Researcher: Where a protein surface mixes charged and nonpolar groups, a binder must bury the oily parts without stranding charges away from water. Our target is the uncharacterized Saccharomyces cerevisiae protein YDL144C, and our binder is a nanobody, numbered sequentially.

Target: MSRILVIGAGGVGVITALSLWLKKESDVSLVVRSDYDRVLKHGYTIESCDYGRLEGWRPHHIYSSVEDAASAADNQGYNYIVVTTKNIIDGPVNSRVSNIIRPVLEKNKELHGPQLTTHILLVQNGIDIEKEIWAEFPREQYRYTVLSGIQLIGSTKIGSGHISQVGQDHLSCGAFDPQDAAAIQAANDFVRMYSNEGQNFVEFDPRVRYSRWKKLLYNAAINTSTALVGLDVPRCLEFGVNKKSTEIEVFHPAMREIIAIAASEGIIIEEEFITMFTEITRKKVFKPSMCVDCEKGQLMELEVILGNPIRIAKRNGVATPTLSILYNLLVLVQAKLKERKGLLKFDEKTATLVDE

Starting nanobody: EVQLVESGGGLVKPGGSLRLSCAASGRPFSSYAAAWFRQAPGKEREFVSAISSGGSTTYADSVKGRFTISRDNAKNSLYLQMNSLRAEDTAVYYCAAKYPLTYNWGQYDYWGQGTLVTVSS

Modelled complex:
């Protein structure tokens, strides 16, 4: 029976833990931060289009921090670490994924040395998100694999201990290194452990990099634009000049730039996906996740969605006029959010940033 | 390993056309993604066009509508048809190839030596 630690207790993380728990093939632990006391005492209330209504639900174990999960007296080591947190690489240092998972990797190494391979599943948006893990954890010192989870789900924390899932769970899981047999096996095993016989959709993804670049068409063009202006997708499309300028002058050019960047990296995405991604939410009155994060006063996944592709474009000689404008304006929005959170200070007397 | 050799470069007047070829040897080319890059004197290398093993194509905006990438897997060859050439297309053009499932992210694995294209009156 696999021991699984789910890190992040937002809408995605709780449903991930629930799906694994319902399958009854895994020992499921969840890190629950601000809601820990509430969930310990009362459990979760979950309203799920896939799994129905649950009251007072908990996974097998809950912890208030990753450190507590790692140091638990009965911890025998985790086979999987599932990271569902937002990846804010320009945020606080302790919010970096490598720092979040380090206590578990160190404890697994202490308990088992090379006998336990830790499977790190990143269920986060963006590209090049795995590179931090490889840079921070040398393979001669740690035994692990890095897996990709692309999750399309409409799941939201609507209150302390309350989760609403209105969109069916679709998970694609694969290995970042397609030549790593252990990672491929671990990804296939996770697909089996996550699958709930018609209640959700989960598949093995043999082309993780292609899939992430493809999803980036939507994230880099639409998530970013909606976050910048605070509008849902239908409003962005209808409010454009002649009901056309948003898609023709913003969405499509941004998506074409992503396609060119991916191609400069050897990943060829078909141009018909520009139309597909423009249309899939045209009639759906909802705000994409980056827009929601911004409205909640939370930091955005700006670097993994826009910063990383722009840096690749610069290295490979790909022009990105649309993405660069979006990125630089969103850097200002991110700075505003950081200032509100006390992570950035501006001295109004000198009109300069205060040293951090 | 794959070896790539470009040919077909030369001097051409603005508005003219050239066809570049890239011959691949060593391993079957059909399973590789392939691309053209170019580097003008004193400038950084830039992406021009790519084609997947299955034939899907991508172009940089600066060449879209003027350049056409194609491949002939039976001949292990990649082509770039360049029409309506402009002075700013002057560069050394490089052929590149990548096996789509390689561990090495971020770059094409194999590169040719380049062929010079000069567009001038």
């Amino acid at each position: 029976m696999s021991r699984i630690l789910v890190i992040g207790a937002g809408g995605v993380g709780v449903i991930t833990a629930l799906s694994l728990w319902l399958k009854k093939e895994s020992d499921v632990s969840l890190v629950v931060r601000s809601d820990y006391d509430r969930v310990l005492k009362h459990g979760y209330t979950i309203e799920s289009c896939d799994y129905g209504r649950l009251e007072g639900w908990r996974p097998h174990h809950i912890y208030s921090s990753v450190e507590d999960a790692a140091s638990a007296a009965d911890n025998q080591g985790y086979n999987y670490i599932v990271v569902t947190t937002k990846n804010i690489i320009d945020g606080p240092v302790n919010s970096r994924v490598s720092n979040i998972i380090r206590p578990v990797l160190e404890k697994n190494k202490e308990l088992h040395g090379p006998q336990l391979t830790t499977h790190i599943l990143l269920v986060q948006n963006g590209i090049d998100i795995e590179k931090e893990i490889w840079a921070e954890f040398p393979r001669e010192q740690y035994r692990y694999t890095v897996l990709s989870g692309i999750q399309l789900i409409g799941s939201t924390k609507i209150g302390s201990g309350h989760i609403s899932q209105v969109g069916q769970d679709h998970l694609s899981c694969g290995a970042f290194d397609p030549q790593d047999a252990a990672a491929i096996q671990a990804a296939n095993d996770f697909v089996r452990m996550y699958s709930n016989e018609g209640q959700n959709f989960v598949e093995f993804d043999p082309r993780v990099r292609y899939s992430r670049w493809k999803k980036l068409l939507y994230n880099a063009a639409i998530n970013t634009s909606t976050a910048l202006v605070g509008l849902d997708v239908p409003r962005c499309l209808e409010f454009g000049v002649n009901k056309k300028s948003t898609e023709i002058e913003v969405f499509h050019p941004a998506m074409r730039e992503i396609i060119a960047i991916a191609a400069s990296e050897g990943i060829i995405i078909e141009e018909e996906f520009i139309t597909m991604f423009t249309e899939i939410t045209r009639k759906k009155v909802f705000k994409p996740s980056m827009c929601v994060d911004c409205e909640k006063g939370q930091l955005m996944e700006l670097e993994v969605i826009l910063g990383n592709p722009i840096r690749i474009a610069k290295r490979n000689g790909v022009a990105t006029p649309t993405l660069s404008i979006l990125y630089n304006l969103l850097v200002l929005v991110q700075a505003k959010l950081k200032e509100r959170k006390g992570l950035l200070k501006f001295d109004e007397k000198t009109a300069t940033l205060v040293d951090e | 390993e794959v070896q790539l050799v470009e040919s077909g470069g030369g001097l051409v007047k603005p508005g003219g056309s050239l066809r570049l070829s890239c011959a691949a040897s060593g391993r079957p080319f059909s399973s590789y993604a392939a691309a053209w890059f170019r580097q003008a004197p004193g400038k950084e290398r830039e992406f021009v066009s790519a084609i997947s093993s299955g034939g899907s194509t991508t172009y940089a905006d600066s060449v879209k509508g003027r350049f056409t990438i194609s491949r002939d897997n039976a001949k292990n060859s990649l082509y770039l048809q360049m029409n309506s050439l402009r002075a700013e297309d002057t560069a050394v053009y490089y052929c590149a190839a990548k096996y789509p499932l390689t561990y090495n992210w971020g770059q094409y694995d194999y590169w040719g030596q380049g062929t010079l294209v000069t567009v001038s009156s």

Modeller: All structures and binding outcomes here are computed, not measured.

Researcher: How does a candidate with P to S at position 100, Y to F at 103 and N to S at 104 stack up against the start?

Modeller: Level, with equally poor predicted binding. Neither has a reliable placement on the target, so these CDR3 edits are dropped. The start remains our reference, the best design so far.

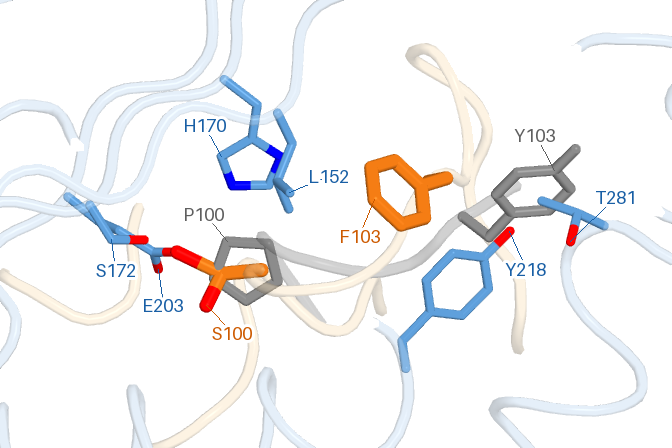
Y to F at 103 and P to S at 100 are overlaid, old side chains gray and new orange, near target L152, H170 and Y218 in blue. Dashes in these pictures mark polar contacts in a single prediction; only those that persist from model to model count as bonds in the text.

Researcher: Are S to M at position 52, S to Q at 56, G to Q at 106 and Y to H at 108 likely to make it stickier?

Modeller: No, predicted binding stays as poor. Editing CDR2 and CDR3 together leaves the placement unresolved.

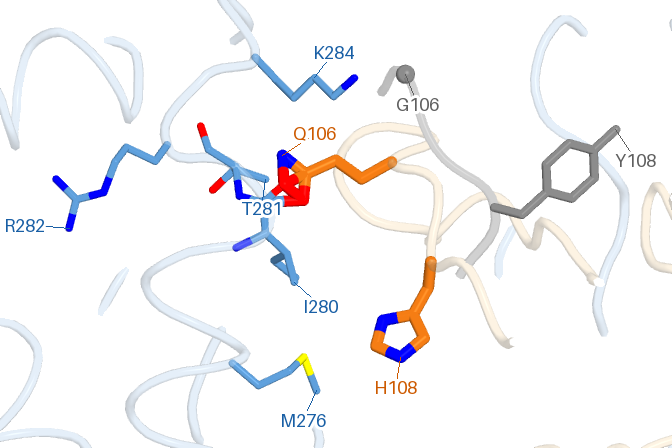
G to Q at 106 and Y to H at 108 are overlaid near target I280 and R282.

Researcher: True or false: P to S at position 100, N to H at 104 and Q to H at 107 strengthen binding.

Modeller: False; modelled binding is equally poor, with no trustworthy contacts to interpret.

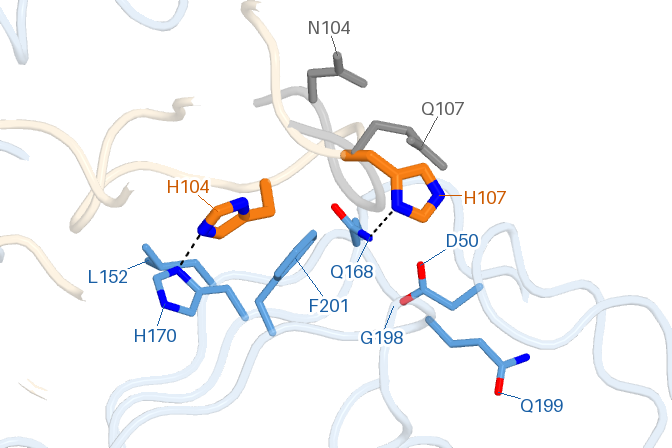
Q to H at 107 and N to H at 104 are overlaid near target Q168 and F201.

Researcher: How do P to S at position 100, N to H at 104 and W to Y at 105 compare?

Modeller: Level in predicted binding. With the smaller aromatic included, docking remains uncertain.

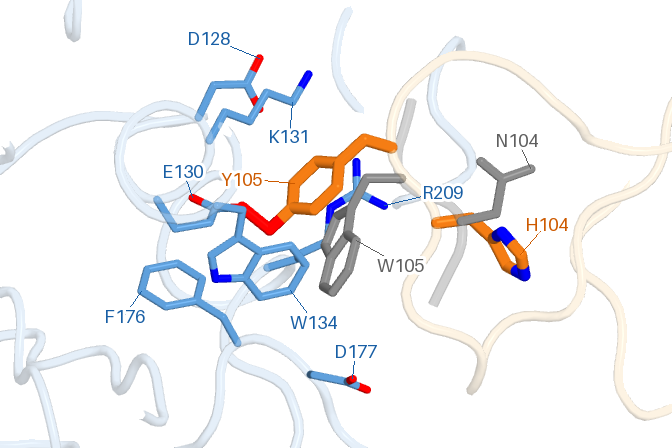
W to Y at 105 and N to H at 104 appear near target K131 and W134.

Researcher: Is it stickier with P to S at position 100, L to P at 101 and N to H at 104?

Modeller: No, it is predicted to fare just as poorly. The proline shifts along CDR3, but no dependable placement emerges.

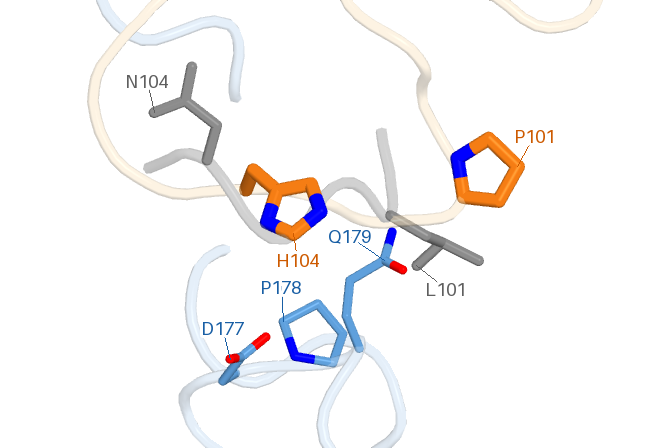
N to H at 104 and L to P at 101 are overlaid near target D177, P178 and Q179.

Researcher: True or false: binding strengthens with R to F at position 27, P to T at 28, S to R at 56, T to V at 58 and L to Y at 101.

Modeller: True, predicted binding improves, and this becomes the reference. All three CDRs change and the placement is still uncertain, so no single edit earns credit.

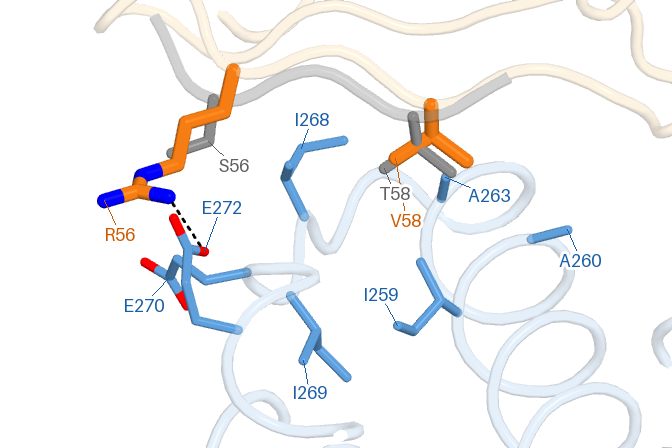
T to V at 58 and S to R at 56 appear near target I259, I268 and E270.

Researcher: Where do A to S at position 50 and T to A at 102 leave it?

Modeller: Behind the reference in predicted binding, so both are dropped. CDR2 gains a hydroxyl and CDR3 loses one, but no reliable contacts explain the decline.

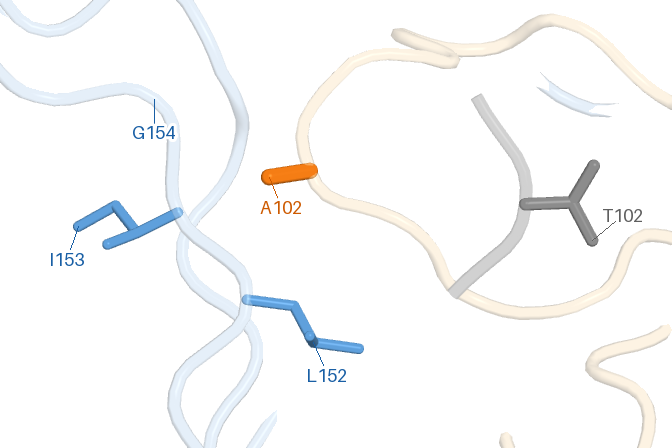
T to A at 102 is overlaid near target L152, I153 and G154.

Researcher: Are Y to K at position 101 and W to E at 105 likely to make it stickier?

Modeller: Yes, far stickier by prediction, giving a new reference with a credible placement. In CDR3, E105 forms a salt bridge with target K131, while binder K101 only grazes target P178 and Q179. Charge pairing may help anchor the loop, though neither edit is isolated.

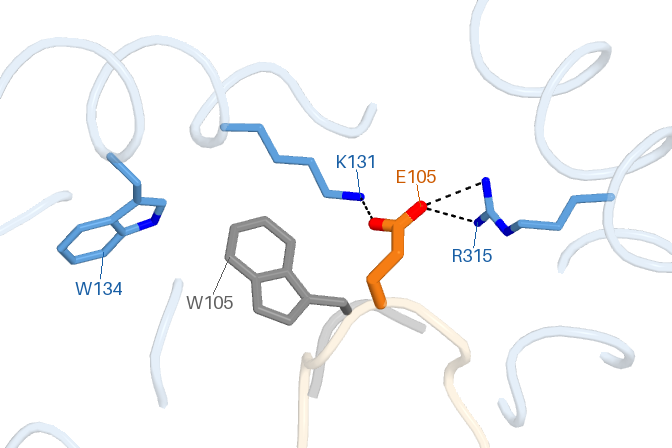
W to E at 105 appears near target K131, W134 and R315.

Researcher: True or false: Y to W at position 108 strengthens binding.

Modeller: False; predicted binding is essentially unchanged, and the reference stands. This CDR3 residue's hydrogen bond moves from the backbone of target A263 to that of S264, and it stops packing against E265. Gains and losses elsewhere may also cancel.

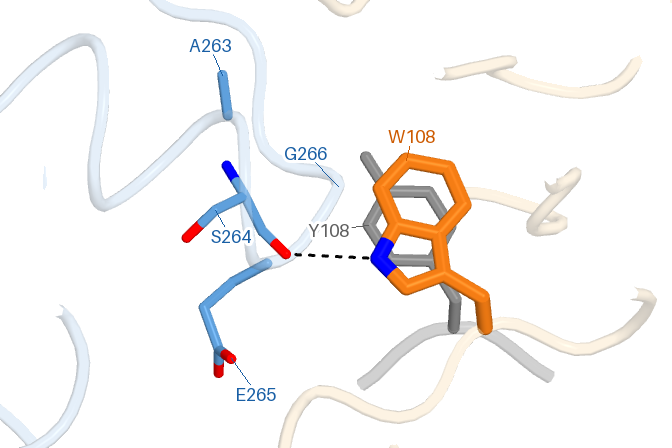
Y to W at 108 appears beside target A263 through G266.

Researcher: How do E to W at position 105 and Q to E at 107 stack up?

Modeller: Far behind in predicted binding, so both are dropped. Position 105 trades its salt bridge for glancing contacts, and 107 loses its packing against target E265. Repulsion between the glutamates could contribute.

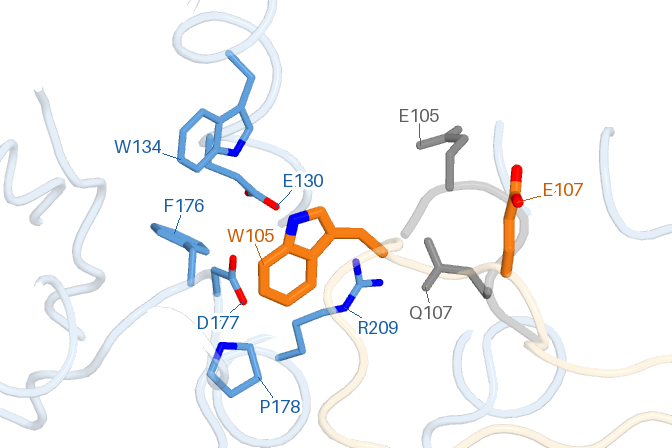
E to W at 105 and Q to E at 107 are overlaid near target E130, W134 and R209.

Researcher: Is it stickier with A to V at position 33 and Y to W at 108?

Modeller: Yes, predicted binding is far stronger, and both enter the reference. In CDR1, alanine merely brushes target G266, whereas valine rests against G266 and I268. Binder W108 again bonds to the backbone of target S264. Since that edit alone is neutral, valine appears decisive, at least alongside tryptophan, perhaps by filling a gap.

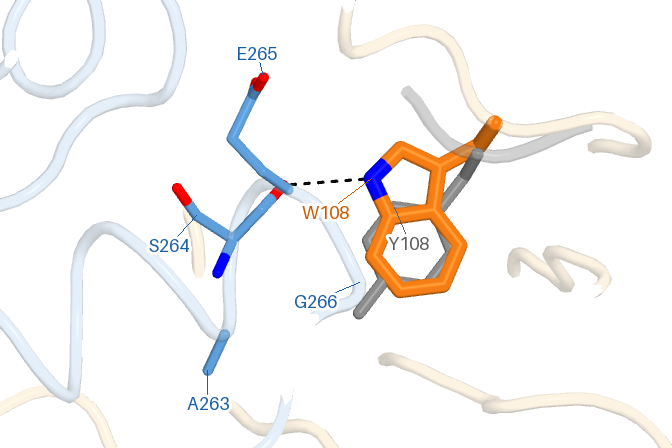
Y to W at 108 is shown with target A263, S264, E265 and G266.

Researcher: True or false: R to Y at position 56, K to L at 101 and T to Y at 102 strengthen binding.

Modeller: False; modelled binding weakens, and the reference holds. In CDR2, R56 forms salt bridges with target E270 and E272. Tyrosine offers packing and hydrogen bonds instead, while 101 stays peripheral and 102 still meets target Q179. Losing a positive charge beside those acids is a plausible cause.

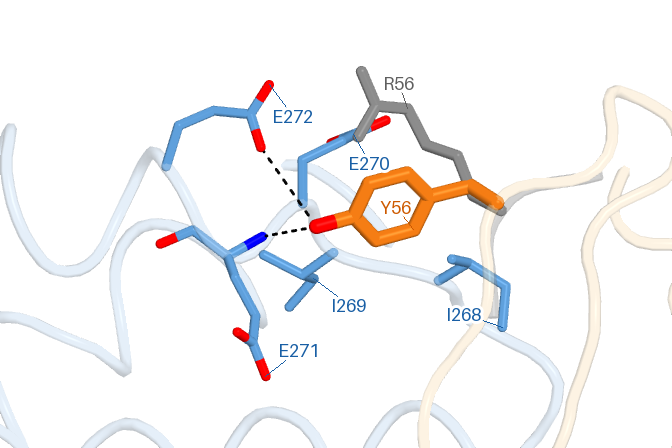
R to Y at 56 appears beside target I268 through E272.

Researcher: How do Y to N at position 99 and E to W at 105 compare?

Modeller: Ahead in predicted binding, and both join the reference. Position 99 has no lasting contact either way. Binder E105 by now only packs against target K131, whereas tryptophan lies against K131 and W134 and hydrogen-bonds to E130. Binder Y103 also gains packing against target F176 and P178. The same edit at 105 accompanies a large loss earlier, so its value may depend on the surrounding sequence.

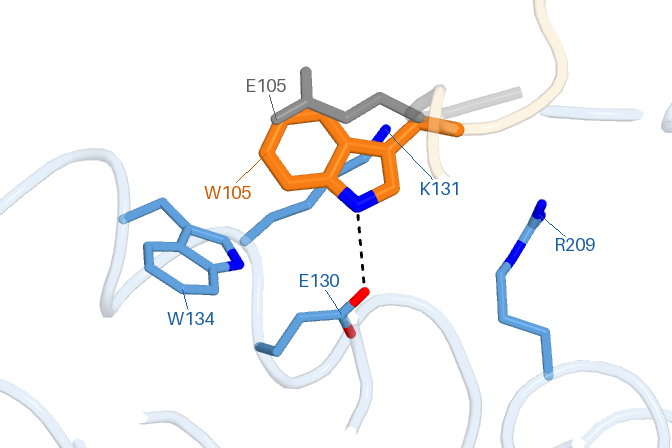
E to W at 105 appears near target E130, K131 and W134.

Researcher: Are S to D at position 31, D to E at 61 and N to K at 104 likely to make it stickier?

Modeller: No, predicted binding is about the same, so none is kept. Position 31 in CDR1 and framework position 61 make no steady contact before or after, and binder K104 only skims target R209. These charges probably sit too far out to matter.

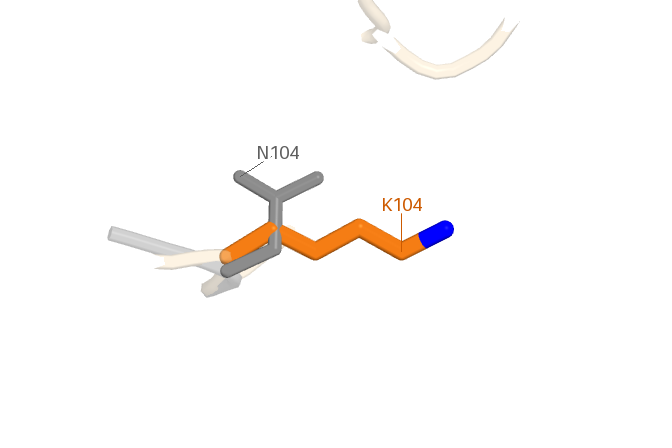
N to K at 104 appears with no target residue close enough to draw.

Researcher: True or false: V to I at position 58 strengthens binding.

Modeller: False; computed binding hardly changes, and valine stays. Both side chains meet target I259, A263 and I268, with isoleucine also reaching E271. Valine seems sufficient to cover this nonpolar patch.

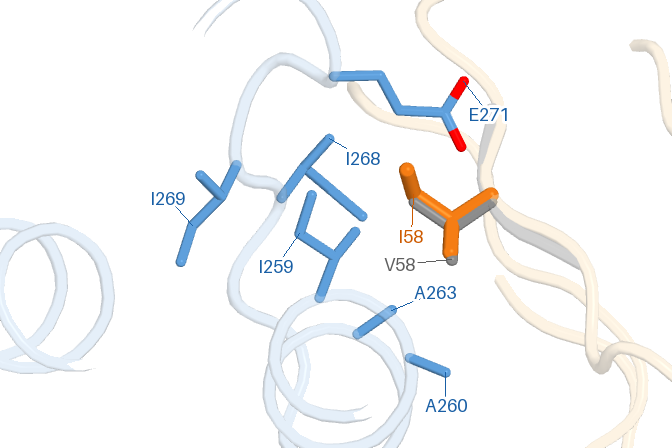
V to I at 58 appears near target I259, A263, I268 and E271.

Researcher: How do K to I at position 101, W to Y at 105 and G to Y at 106 stack up?

Modeller: Roughly level in predicted binding, so the reference stays. Position 101 remains marginal. Binder Y105 gives up target E130 and W134 for D128, while binder Y106 replaces glycine's faint contacts with hydrogen bonds to target D128 and R315 and packing against I312. The gains may simply offset the losses.

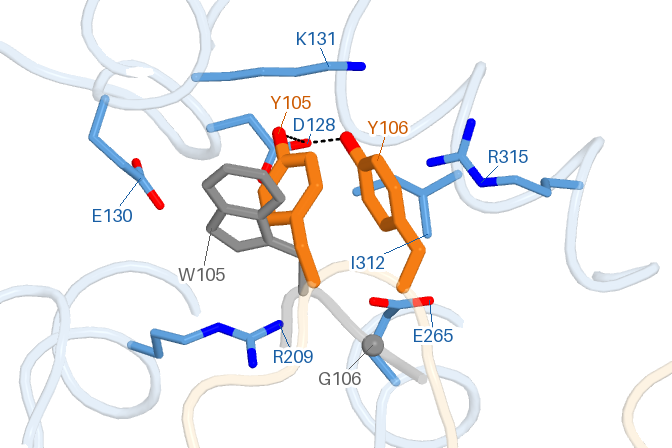
W to Y at 105 and G to Y at 106 appear near target D128, K131 and R315.

Researcher: Which design is best overall?

Modeller: The candidate that adds N99 and restores W105, predicted to bind far better than the start. It also carries F27, T28, V33, R56, V58, K101 and W108.

Final nanobody: EVQLVESGGGLVKPGGSLRLSCAASGFTFSSYVAAWFRQAPGKEREFVSAISSGGRTVYADSVKGRFTISRDNAKNSLYLQMNSLRAEDTAVYYCAAKNPKTYNWGQWDYWGQGTLVTVSS

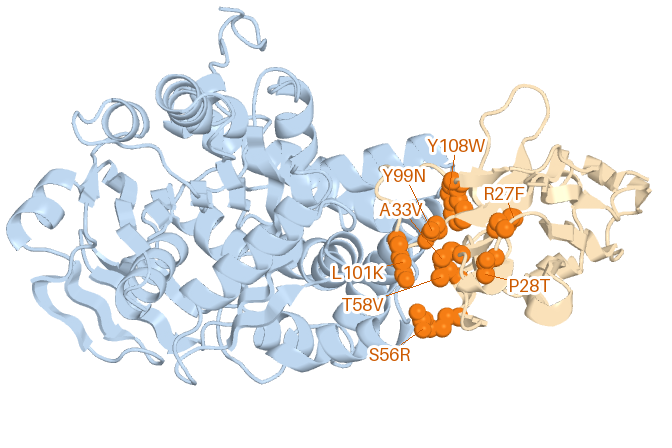
The final complex shows the target in pale blue and the binder in pale orange, with side chains differing from the start as orange spheres.

Researcher: What does this target want from a binder?

Modeller: The predictions favor branched nonpolar side chains at binder positions 33 and 58, around target I268, and positive ones at 56 and 64, facing target E270 and E271. Aromatics carry much of the rest. Binder Y103 and W105 engage target E130 and W134, while binder W108 and framework F37 and F47 gather around target S264.

They argue against removing the charge at 56 or placing an acid at 107, though both warnings come from combined edits. Extra bulk at 58 and new charges at the fringe bring no predicted gain.